# Antibody Fv changes against a DUF2622 protein from Xenorhabdus

The surface that the binder covers on this DUF2622 domain-containing protein from Xenorhabdus is built from several strands and their adjoining loops, with aromatic, aliphatic and polar side chains close together. The binder is an antibody Fv with a heavy chain (HC) and a light chain (LC), each numbered sequentially, without an antibody numbering scheme. All structures and binding outcomes here are computed, and none is measured.

Target sequence: MASYLIRVELYGTGSDGYEKLHKRMTANQFSQSIRFPNGKWHRLPSGTYIGSSSMESIELAEKIRSMATPFSNKDPSIFVCTYSNWSASLYPEKQHTESGSGE

Starting design: VH: QVQLQQSGSELVRPGASVKLSCKASGYTFTDYAIHWVKQRPGQGLEWIGTIFLKPLQIYYDEKFKNKATLTVDTSSSTAFMQLSSLTSEDSAVYFCTRAGSEDDSVDLFAYWGQGTLVTVSA VL: QAVVTQESALTTSPGETVTLTCRSSTGAVTTSNYPNWVQEKPDHFFTGLIGDTSYRFPGVPARFSGSLIGHKAALTITGAQTEDESVYFCALSSGLTIVFGGGTKLTVL

In silico complex, binder last:
């Protein structure tokens, strides 16, 4: 079981294509947010996801390609790597329980 | 009743490794983060790292990323911290502490274990 | 790297109101630093008091409150009691790290 960072670039699509990709990725347990050490979730850059998998990286990349292909006009770009050390500057997600309504 | 029961004192030699345990009870172990904290005599507290279980995510302060390794055994509701390549600077009391709520709020240090004394002696 | 600074020691009397503060070297403390407060009693007995600036943990007496005062996080004890004689630590989130202050020794005479 390893922690993976996944980056997907779709071609010839607008925000609708990425929305569909995000939904498919979430349904497969890949998150578009990363949790900071204080527990607060922060939004990853567009087309970027994290998750855990027992698959090898080559198998995972094929799975992600299959999931992303329907939303891209040509073969999507897929990058998958394991991660352990990371740094980020990201915007926090909106908190769901108190003032979670958007502006 | 939330309890964090830590392992007993350790007397170790420089260059060795030690593995400290923190057994949790009184709550659903996987729903809360565990933080680890160092206290040297006459000094304040240092955050070492944090382990989240849903999903599994592990964080280290820069000073400890080549010193500490955090793991869990969910079947025994136990968190572990291994300290490697011990020096006199590692002589301290080490605490596990649990977050206050499970909704990923920033209530970090609600419940504390009793601490484990590690003494590194040449 | 952030340094979190607290008063080294404060003295109060039973029934008085005392405020402990927590400052960051990197700038004003805001709710985005998510201040937490922890009490240490003798023999390394630690208890959480406050999270997320002002959230009092279950079981913590109502005389403890957390806030922001100016550019600092603050822990206020309204009506201090002799058992409040302790060391108090704040912790601030700073980027991908969590930094403790040096602790304030509170004496209640």
């Amino acid at each position: 079981m390893a922690s993976y960072l996944i980056r997907v670039e779709l071609y010839g699509t607008g925000s609708d294509g990425y929305e569909k990709l995000h939904k498919r990725m979430t349904a497969n347990q890949f998150s578009q947010s990363i949790r900071f050490p204080n527990g607060k979730w922060h939004r990853l850059p567009s087309g970027t996801y994290i998750g855990s998998s027992s698959m090898e990286s080559i198998e995972l990349a094929e799975k992600i390609r299959s999931m992303a292909t329907p939303f891209s006009n040509k073969d999507p770009s897929i990058f998958v790597c394991t991660y352990s050390n990371w740094s980020a500057s990201l915007y926090p997600e909106k908190q769901h329980t108190e003032s979670g309504s958007g502006e | 009743q939330v309890q964090l029961q830590q392992s007993g004192s350790e007397l170790v030699r420089p260059g060795a490794s030690v593995k400290l345990s923190c057994k949790a009870s009184g709550y659903t172990f996987t729903d809360y983060a565990i933080h680890w904290v160092k206290q040297r005599p006459g000094q304040g507290l240092e955050w070492i790292g944090t382990i989240f279980l849903k999903p599994l995510q592990i964080y280290y302060d820069e000073k400890f990323k080549n010193k500490a390794t955090l793991t869990v055994d969910t079947s025994s509701s136990t968190a572990f911290m291994q300290l490697s390549s011990l020096t006199s600077e590692d002589s301290a009391v080490y605490f596990c502490t649990r977050a206050g709520s499970e909704d990923d709020s920033v209530d970090l240090f609600a419940y504390w274990g009793q601490g484990t004394l590690v003494t590194v002696s040449a | 790297q952030a340094v979190v600074t607290q008063e080294s020691a404060l003295t109060t009397s039973p029934g008085e109101t005392v405020t402990l503060t927590c400052r960051s070297s990197t700038g004003a403390v805001t709710t985005s630093n998510y201040p937490n407060w922890v009490q240490e009693k003798p023999d390394h007995f630690f208890t959480g008091l406050i999270g997320d600036t002002s959230y009092r943990f279950p079981g913590v007496p109502a005389r403890f409150s957390g806030s922001l005062i100016g550019h600092k996080a603050a822990l206020t004890i309204t009506g201090a009691q002799t058992e409040d004689e302790s060391v108090y630590f704040c912790a601030l989130s700073s980027g991908l790290t969590i930094v403790f202050g040096g602790g304030t020794k509170l004496t209640v005479l």

Each candidate is made from the working design, the best so far, and compared with it. The first working design is the starting Fv, which has no reliably modelled position on the target.

## Candidate 1: HC Asp103→Ser + LC Tyr34→Lys

These changes remove a negative charge from CDR-H3 and replace a CDR-L1 ring with a positive side chain. Neither original residue has assignable contacts. The pair is predicted to be unfavorable for binding. The Fv still finds no definite position, so contacts cannot explain the decline, and both changes are dropped.

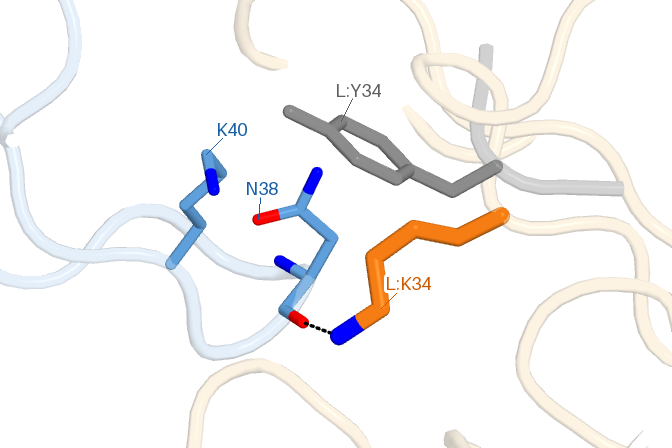
LC Tyr34→Lys near target Asn38 and Lys40, with the old side chain gray, the new one orange and target residues blue. In every panel, a dashed line is a polar contact in that particular model; the text counts only contacts that most of the models share.

## Candidate 2: HC Gln57→Leu + HC Ala99→Glu

A polar CDR-H2 residue becomes hydrophobic, and a small CDR-H3 residue becomes acidic. Again, the old residues have no known partners. Predicted affinity following these changes turns out higher.

The complex now takes a defined shape. HC Leu57 lies against target Ile34, Arg35 and Tyr83, while HC Glu99 forms a salt bridge with target Arg35. Burying nonpolar surface and pairing opposite charges could both help, and their shares cannot be separated. Both changes enter the working design.

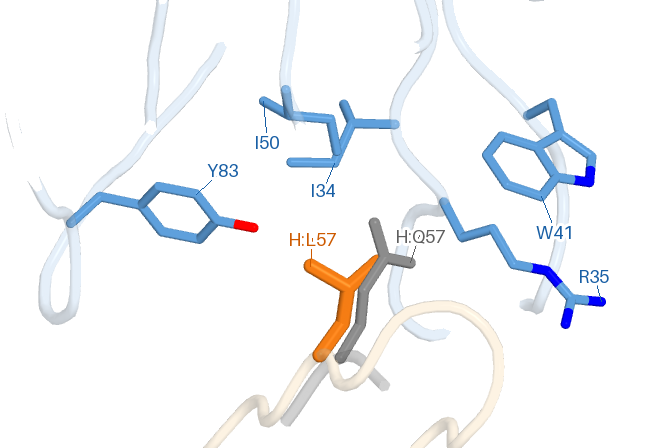
HC Gln57→Leu with target Ile34, Arg35, Trp41, Ile50 and Tyr83.

## Candidate 3: HC Leu108→Phe + LC Leu96→Tyr

Two leucines become aromatic. HC Leu108, in CDR-H3, rests against target Asn38, and LC Leu96, in CDR-L3, meets target Phe36, Pro37, Trp86 and Ser87. Due to these changes, the modelled interaction is severely undermined.

No dependable arrangement of the complex remains. A rigid ring may fit poorly among the several neighbors of LC Leu96, although either change could be responsible. Both leucines stay.

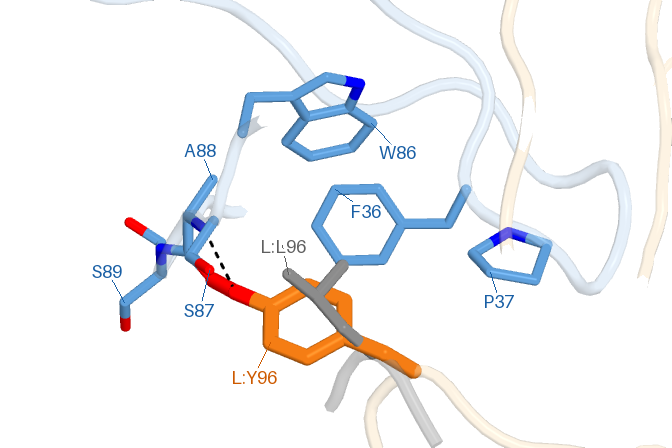
LC Leu96→Tyr with target Phe36, Pro37, Trp86, Ser87, Ala88 and Ser89.

## Candidate 4: HC Glu99→Ser + LC Leu96→Met

HC Glu99 supplies the salt bridge to target Arg35, and LC Leu96 covers target Phe36, Pro37, Trp86 and Ser87. Predicted affinity for this pair is compromised, and the placement of the Fv becomes uncertain.

Serine is too short and lacks the charge to replace glutamate, while methionine is more flexible than leucine. Loss of the salt bridge is a plausible cause, but it is not tested alone. Neither change is kept.

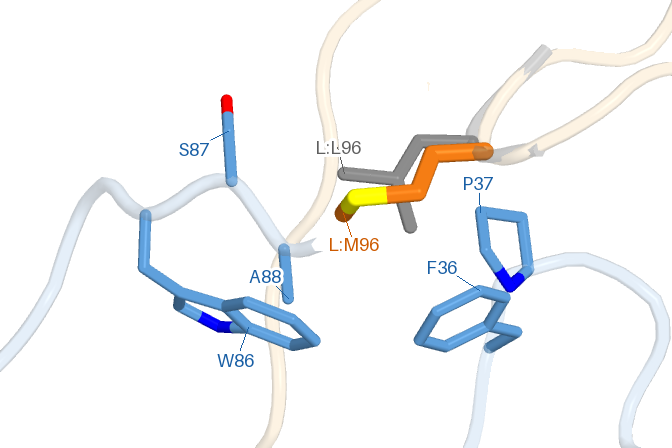
LC Leu96→Met with target Phe36, Pro37, Trp86, Ser87 and Ala88.

## Candidate 5: HC Tyr59→Val + LC Gly95→Ile

HC Tyr59, in CDR-H2, hydrogen-bonds to the backbone of target Arg35 and contacts Arg35, Phe36, Pro37 and Trp86. LC Gly95, in CDR-L3, only grazes target Phe36 and Pro37. The pair is computed to be strongly unfavorable for binding.

The Fv no longer settles in a clear position. Valine has neither the reach nor the hydroxyl of tyrosine, and a branched isoleucine might also strain the loop at a glycine site. The working design stands.

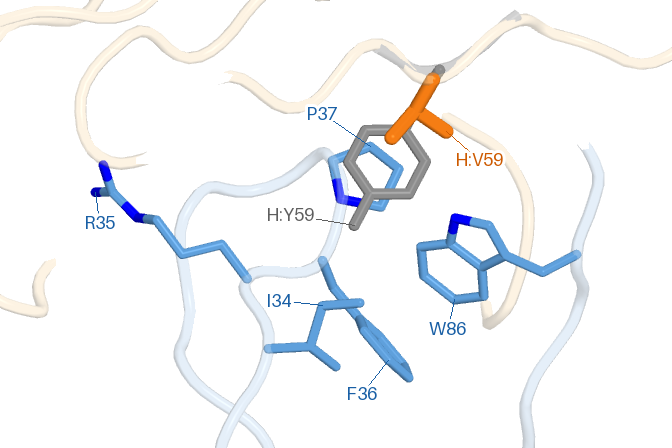
HC Tyr59→Val, with the variant laid onto the earlier design's pose, beside target Ile34, Arg35, Phe36, Pro37 and Trp86.

## Candidate 6: HC Glu102→Asp + LC Gly95→Asn

HC Glu102, in CDR-H3, makes marginal contact with target Arg35, as LC Gly95 does with target Phe36 and Pro37. Expected affinity following these changes is essentially unchanged.

The new residues brush the same partners just as lightly. Aspartate preserves the charge, and asparagine often accommodates backbone shapes favored by glycine, which may explain the tolerance. Neither is carried forward.

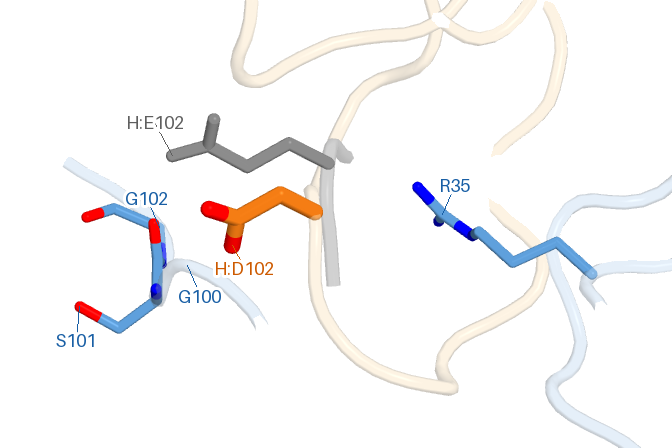
HC Glu102→Asp with target Arg35, Gly100, Ser101 and Gly102.

## Candidate 7: HC Leu108→Tyr

The CDR-H3 leucine beside target Asn38 becomes a ring with a polar tip. Due to this change, the predicted interaction is reinforced.

HC Tyr108 keeps that partner, and the surrounding interface adjusts. LC Tyr34 now also reaches target Asn38, HC Leu57 trades target Arg35 for Trp86, LC Leu96 trades target Pro37 for Ala88, and HC Phe52 loses target Gly39. A broad, partly polar ring probably suits the asparagine better than leucine does. This casts suspicion on LC Leu96→Tyr in candidate 3, though phenylalanine at HC 108 remains untested alone. Tyr108 is adopted.

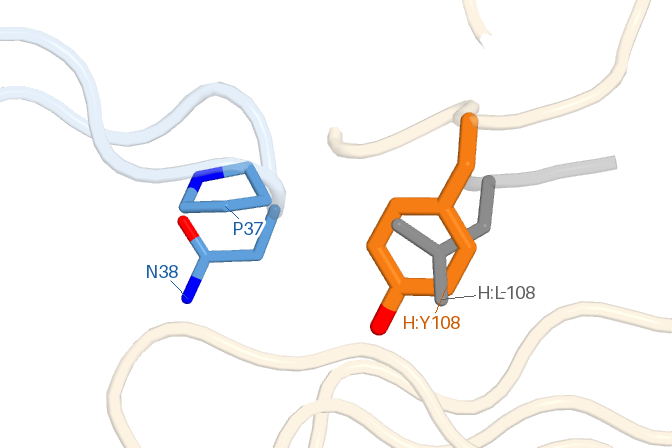
HC Leu108→Tyr with target Pro37 and Asn38.

## Candidate 8: HC Phe52→Ile + HC Ser101→Asp

HC Phe52, in CDR-H2, spans target Arg35, Phe36 and Pro37, whereas HC Ser101, in CDR-H3, has no lasting partner. Predicted affinity for this pair is improved.

HC Ile52 touches only target Arg35, and HC Asp101 stays free of persistent contacts. Elsewhere, HC Pro55 gains target Gly51 and LC Leu96 loses target Ala88. The smaller side chain may let CDR-H2 sit better, or the added acid may complement target Arg35 from a distance, but the contacts do not decide the matter. Both changes are retained.

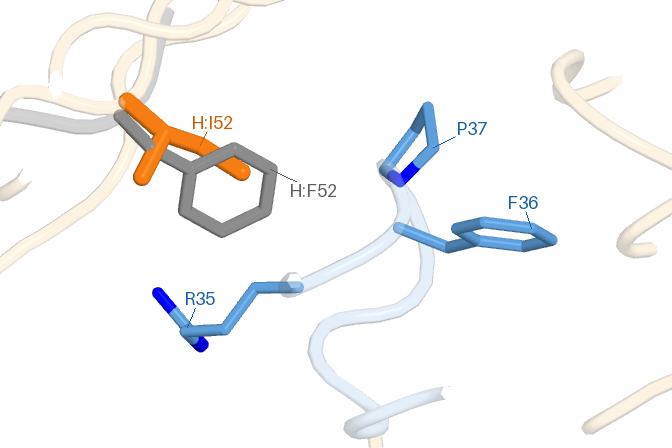
HC Phe52→Ile with target Arg35, Phe36 and Pro37.

## Candidate 9: HC Leu57→Phe

HC Leu57 sits among target Ile34, Tyr83 and Trp86. Its replacement by phenylalanine is predicted to be highly unfavorable for binding, and the complex loses its defined geometry.

Both side chains are hydrophobic, so size and shape are the likely issue: this patch seems to accept a compact branched group more readily than a flat ring. Leucine stays.

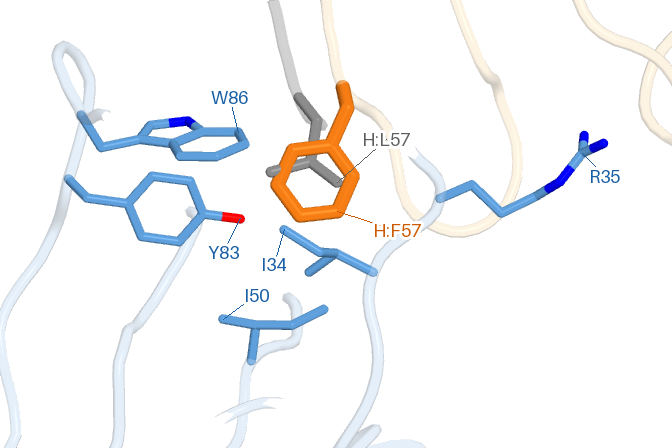
HC Leu57→Phe with target Ile34, Arg35, Ile50, Tyr83 and Trp86.

## Candidate 10: HC Leu57→Phe + LC Gly95→Ser

The same change at the leucine facing target Ile34, Tyr83 and Trp86 is combined with one at LC Gly95, which skims target Phe36. Computed affinity turns out much lower, again without a trustworthy placement.

HC Phe57 alone is enough for such a loss. Serine does not rescue it, and its own effect cannot be read. Both changes are discarded.

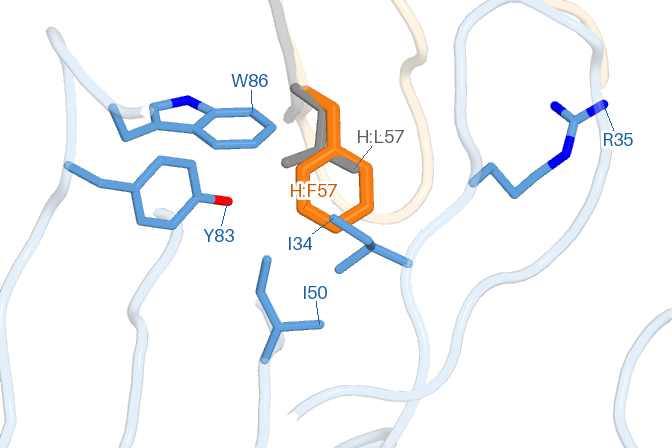
HC Leu57→Phe, with the variant laid onto the earlier design's pose, beside target Ile34, Arg35, Ile50, Tyr83 and Trp86.

## Candidate 11: HC Tyr59→Trp

HC Tyr59 bonds to the backbone of target Arg35 and lies against target Pro37 and Trp86. With tryptophan in its place, the modelled interaction is greatly undermined and the Fv's position is unresolved.

Indole is wider and presents its hydrogen-bond donor at a different point. Together with the valine candidate, this suggests that the site depends on tyrosine's particular length and hydroxyl. Tyrosine is kept.

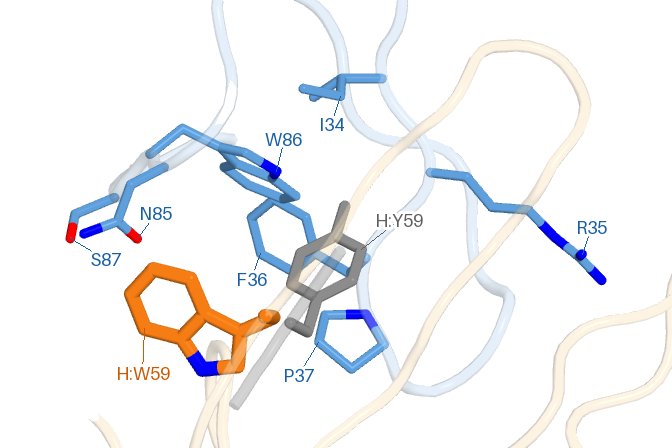
HC Tyr59→Trp with target Ile34, Arg35, Phe36, Pro37, Asn85, Trp86 and Ser87.

## Candidate 12: HC Asp103→Glu

This change lengthens an acidic CDR-H3 side chain that has no consistent contact with the target. Predicted affinity is about unaltered. Glutamate finds no regular partner either, so a swap that preserves charge presumably matters little here. The working design keeps aspartate.

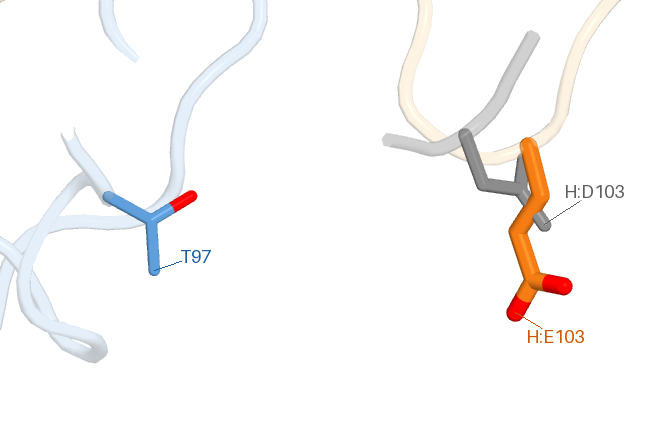
HC Asp103→Glu with target Thr97.

## Candidate 13: HC Tyr108→Trp

The ring resting on target Asn38 is enlarged to an indole. This change is predicted to be strongly favorable for binding.

HC Trp108 maintains the contact and adds a hydrogen bond to the backbone of target Asn38, while HC Val106 loses touch with target Lys40. The indole probably combines a broad face with an NH well placed for the target loop. The exchange that appears to disrupt a hydrogen bond at HC 59 thus creates one here. Trp108 joins the working design.

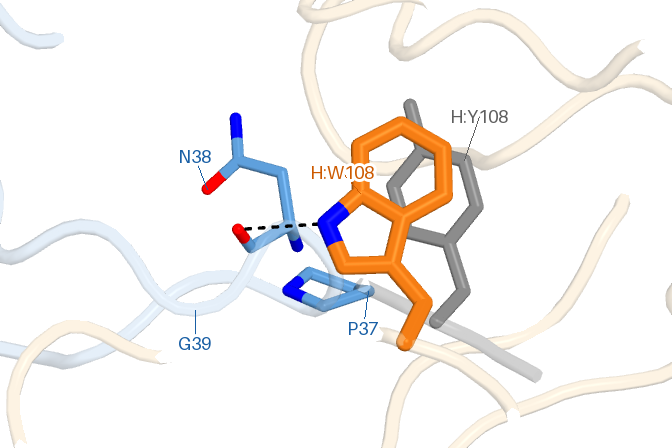
HC Tyr108→Trp with target Pro37, Asn38 and Gly39.

## Candidate 14: HC Pro55→Asn + LC Ile98→Trp

HC Pro55, in CDR-H2, rests on target Ile50 and Gly51, and LC Ile98, in CDR-L3, meets target Pro37. Expected affinity following these changes is far lower, and no reliable complex emerges.

Removing proline may loosen the loop and put a polar group against nonpolar surface, while tryptophan may crowd target Pro37. Either could account for the result, and neither is kept.

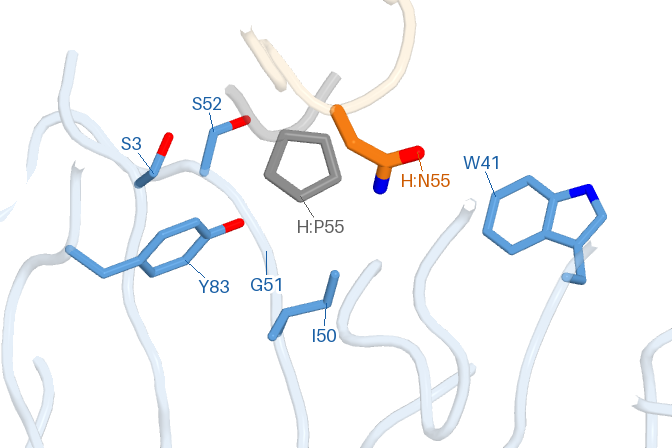
HC Pro55→Asn with target Ser3, Trp41, Ile50, Gly51, Ser52 and Tyr83.

## Candidate 15: HC Thr50→Asn + LC Gly95→Ala

HC Thr50, in CDR-H2, contacts target Pro37, and LC Gly95 lightly touches target Phe36. Due to these changes, the predicted interaction is sharply weakened.

HC Asn50 keeps target Pro37 and hydrogen-bonds to its backbone, while LC Ala95 has no stable partner. HC Pro55, Leu57 and Val106 gain target Trp41, Arg35 and Lys40, respectively. However, HC Tyr59 loses its bond to the target Arg35 backbone and its contact with Phe36, and LC Tyr34 leaves target Asn38. The new contacts apparently come at the cost of more valuable ones, though neither change is isolated. Both are set aside.

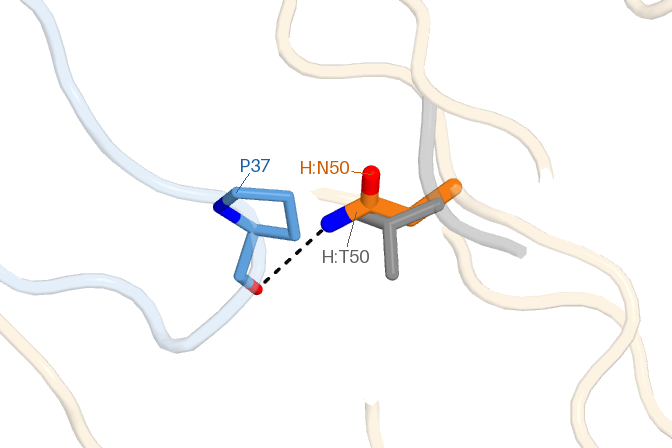
HC Thr50→Asn with target Pro37.

## Candidate 16: LC Thr31→Val

LC Thr31, in CDR-L1, has no persistent target contact, and valine replaces its hydroxyl with a methyl group. Computed affinity remains roughly the same.

LC Val31 reaches target His96, near the C-terminus and outside the main site. Such a peripheral contact probably contributes little, and the change is not adopted.

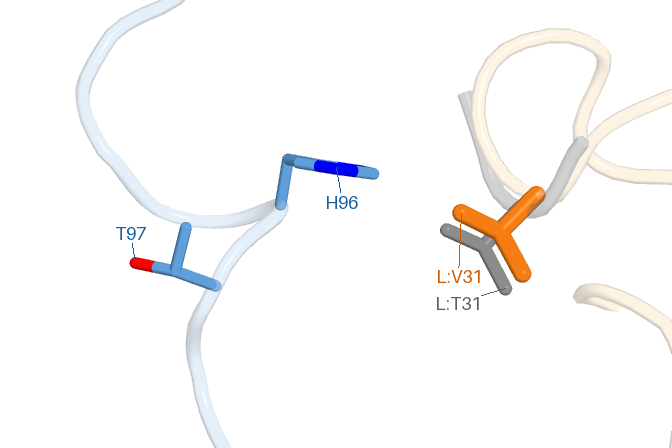
LC Thr31→Val with target His96 and Thr97.

## Final design

The best design overall is candidate 13, which differs from the start by HC Phe52→Ile + HC Gln57→Leu + HC Ala99→Glu + HC Ser101→Asp + HC Leu108→Trp. Its predicted binding is far better, and its interface is modelled with confidence.

Final sequence: VH: QVQLQQSGSELVRPGASVKLSCKASGYTFTDYAIHWVKQRPGQGLEWIGTIILKPLLIYYDEKFKNKATLTVDTSSSTAFMQLSSLTSEDSAVYFCTREGDEDDSVDWFAYWGQGTLVTVSA VL: QAVVTQESALTTSPGETVTLTCRSSTGAVTTSNYPNWVQEKPDHFFTGLIGDTSYRFPGVPARFSGSLIGHKAALTITGAQTEDESVYFCALSSGLTIVFGGGTKLTVL

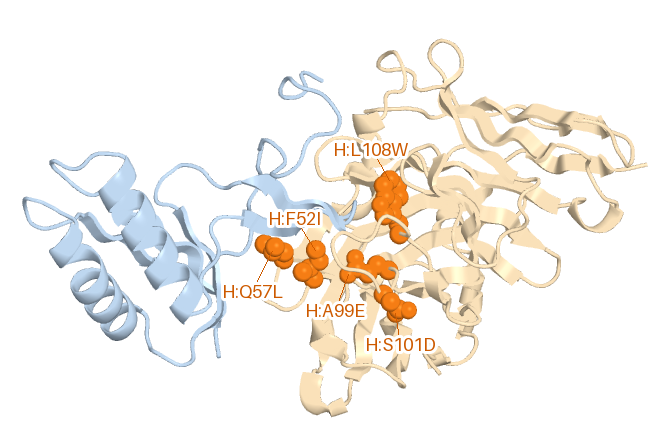
The whole final complex, with the target pale blue, the binder pale orange and side chains that differ from the start shown as orange spheres.

## What the target wants from a binder

The predictions favor a close fit around target Arg35 to Asn38. Target Arg35 takes an acidic partner at HC Glu99, a compact hydrophobic neighbor at HC Ile52 and a hydrogen bond to its backbone from HC Tyr59. Target Asn38 favors a large ring with a hydrogen-bond donor at HC 108, tryptophan being the best tried, supported by LC Tyr34 and a hydrogen bond from LC Ser93. Target Pro37 is enclosed by HC His35, Trp47, Thr50 and Tyr59 and LC Ile98, while LC Leu96 covers target Phe36.

Alongside, the patch of target Ile34, Tyr83 and Trp86 favors leucine at HC 57. HC Pro55 covers target Ile50 and Gly51, and the backbone of HC Leu56 hydrogen-bonds to target Ser3 and Tyr83.

The clearest changes to avoid are phenylalanine at HC 57 and tryptophan at HC 59. Paired changes also advise caution about removing HC Glu99 or Pro55, or altering HC Thr50, LC Leu96 or LC Ile98. Conservative changes at the rim make little predicted difference, and a new hydrogen bond is not expected to help if it displaces the central contacts.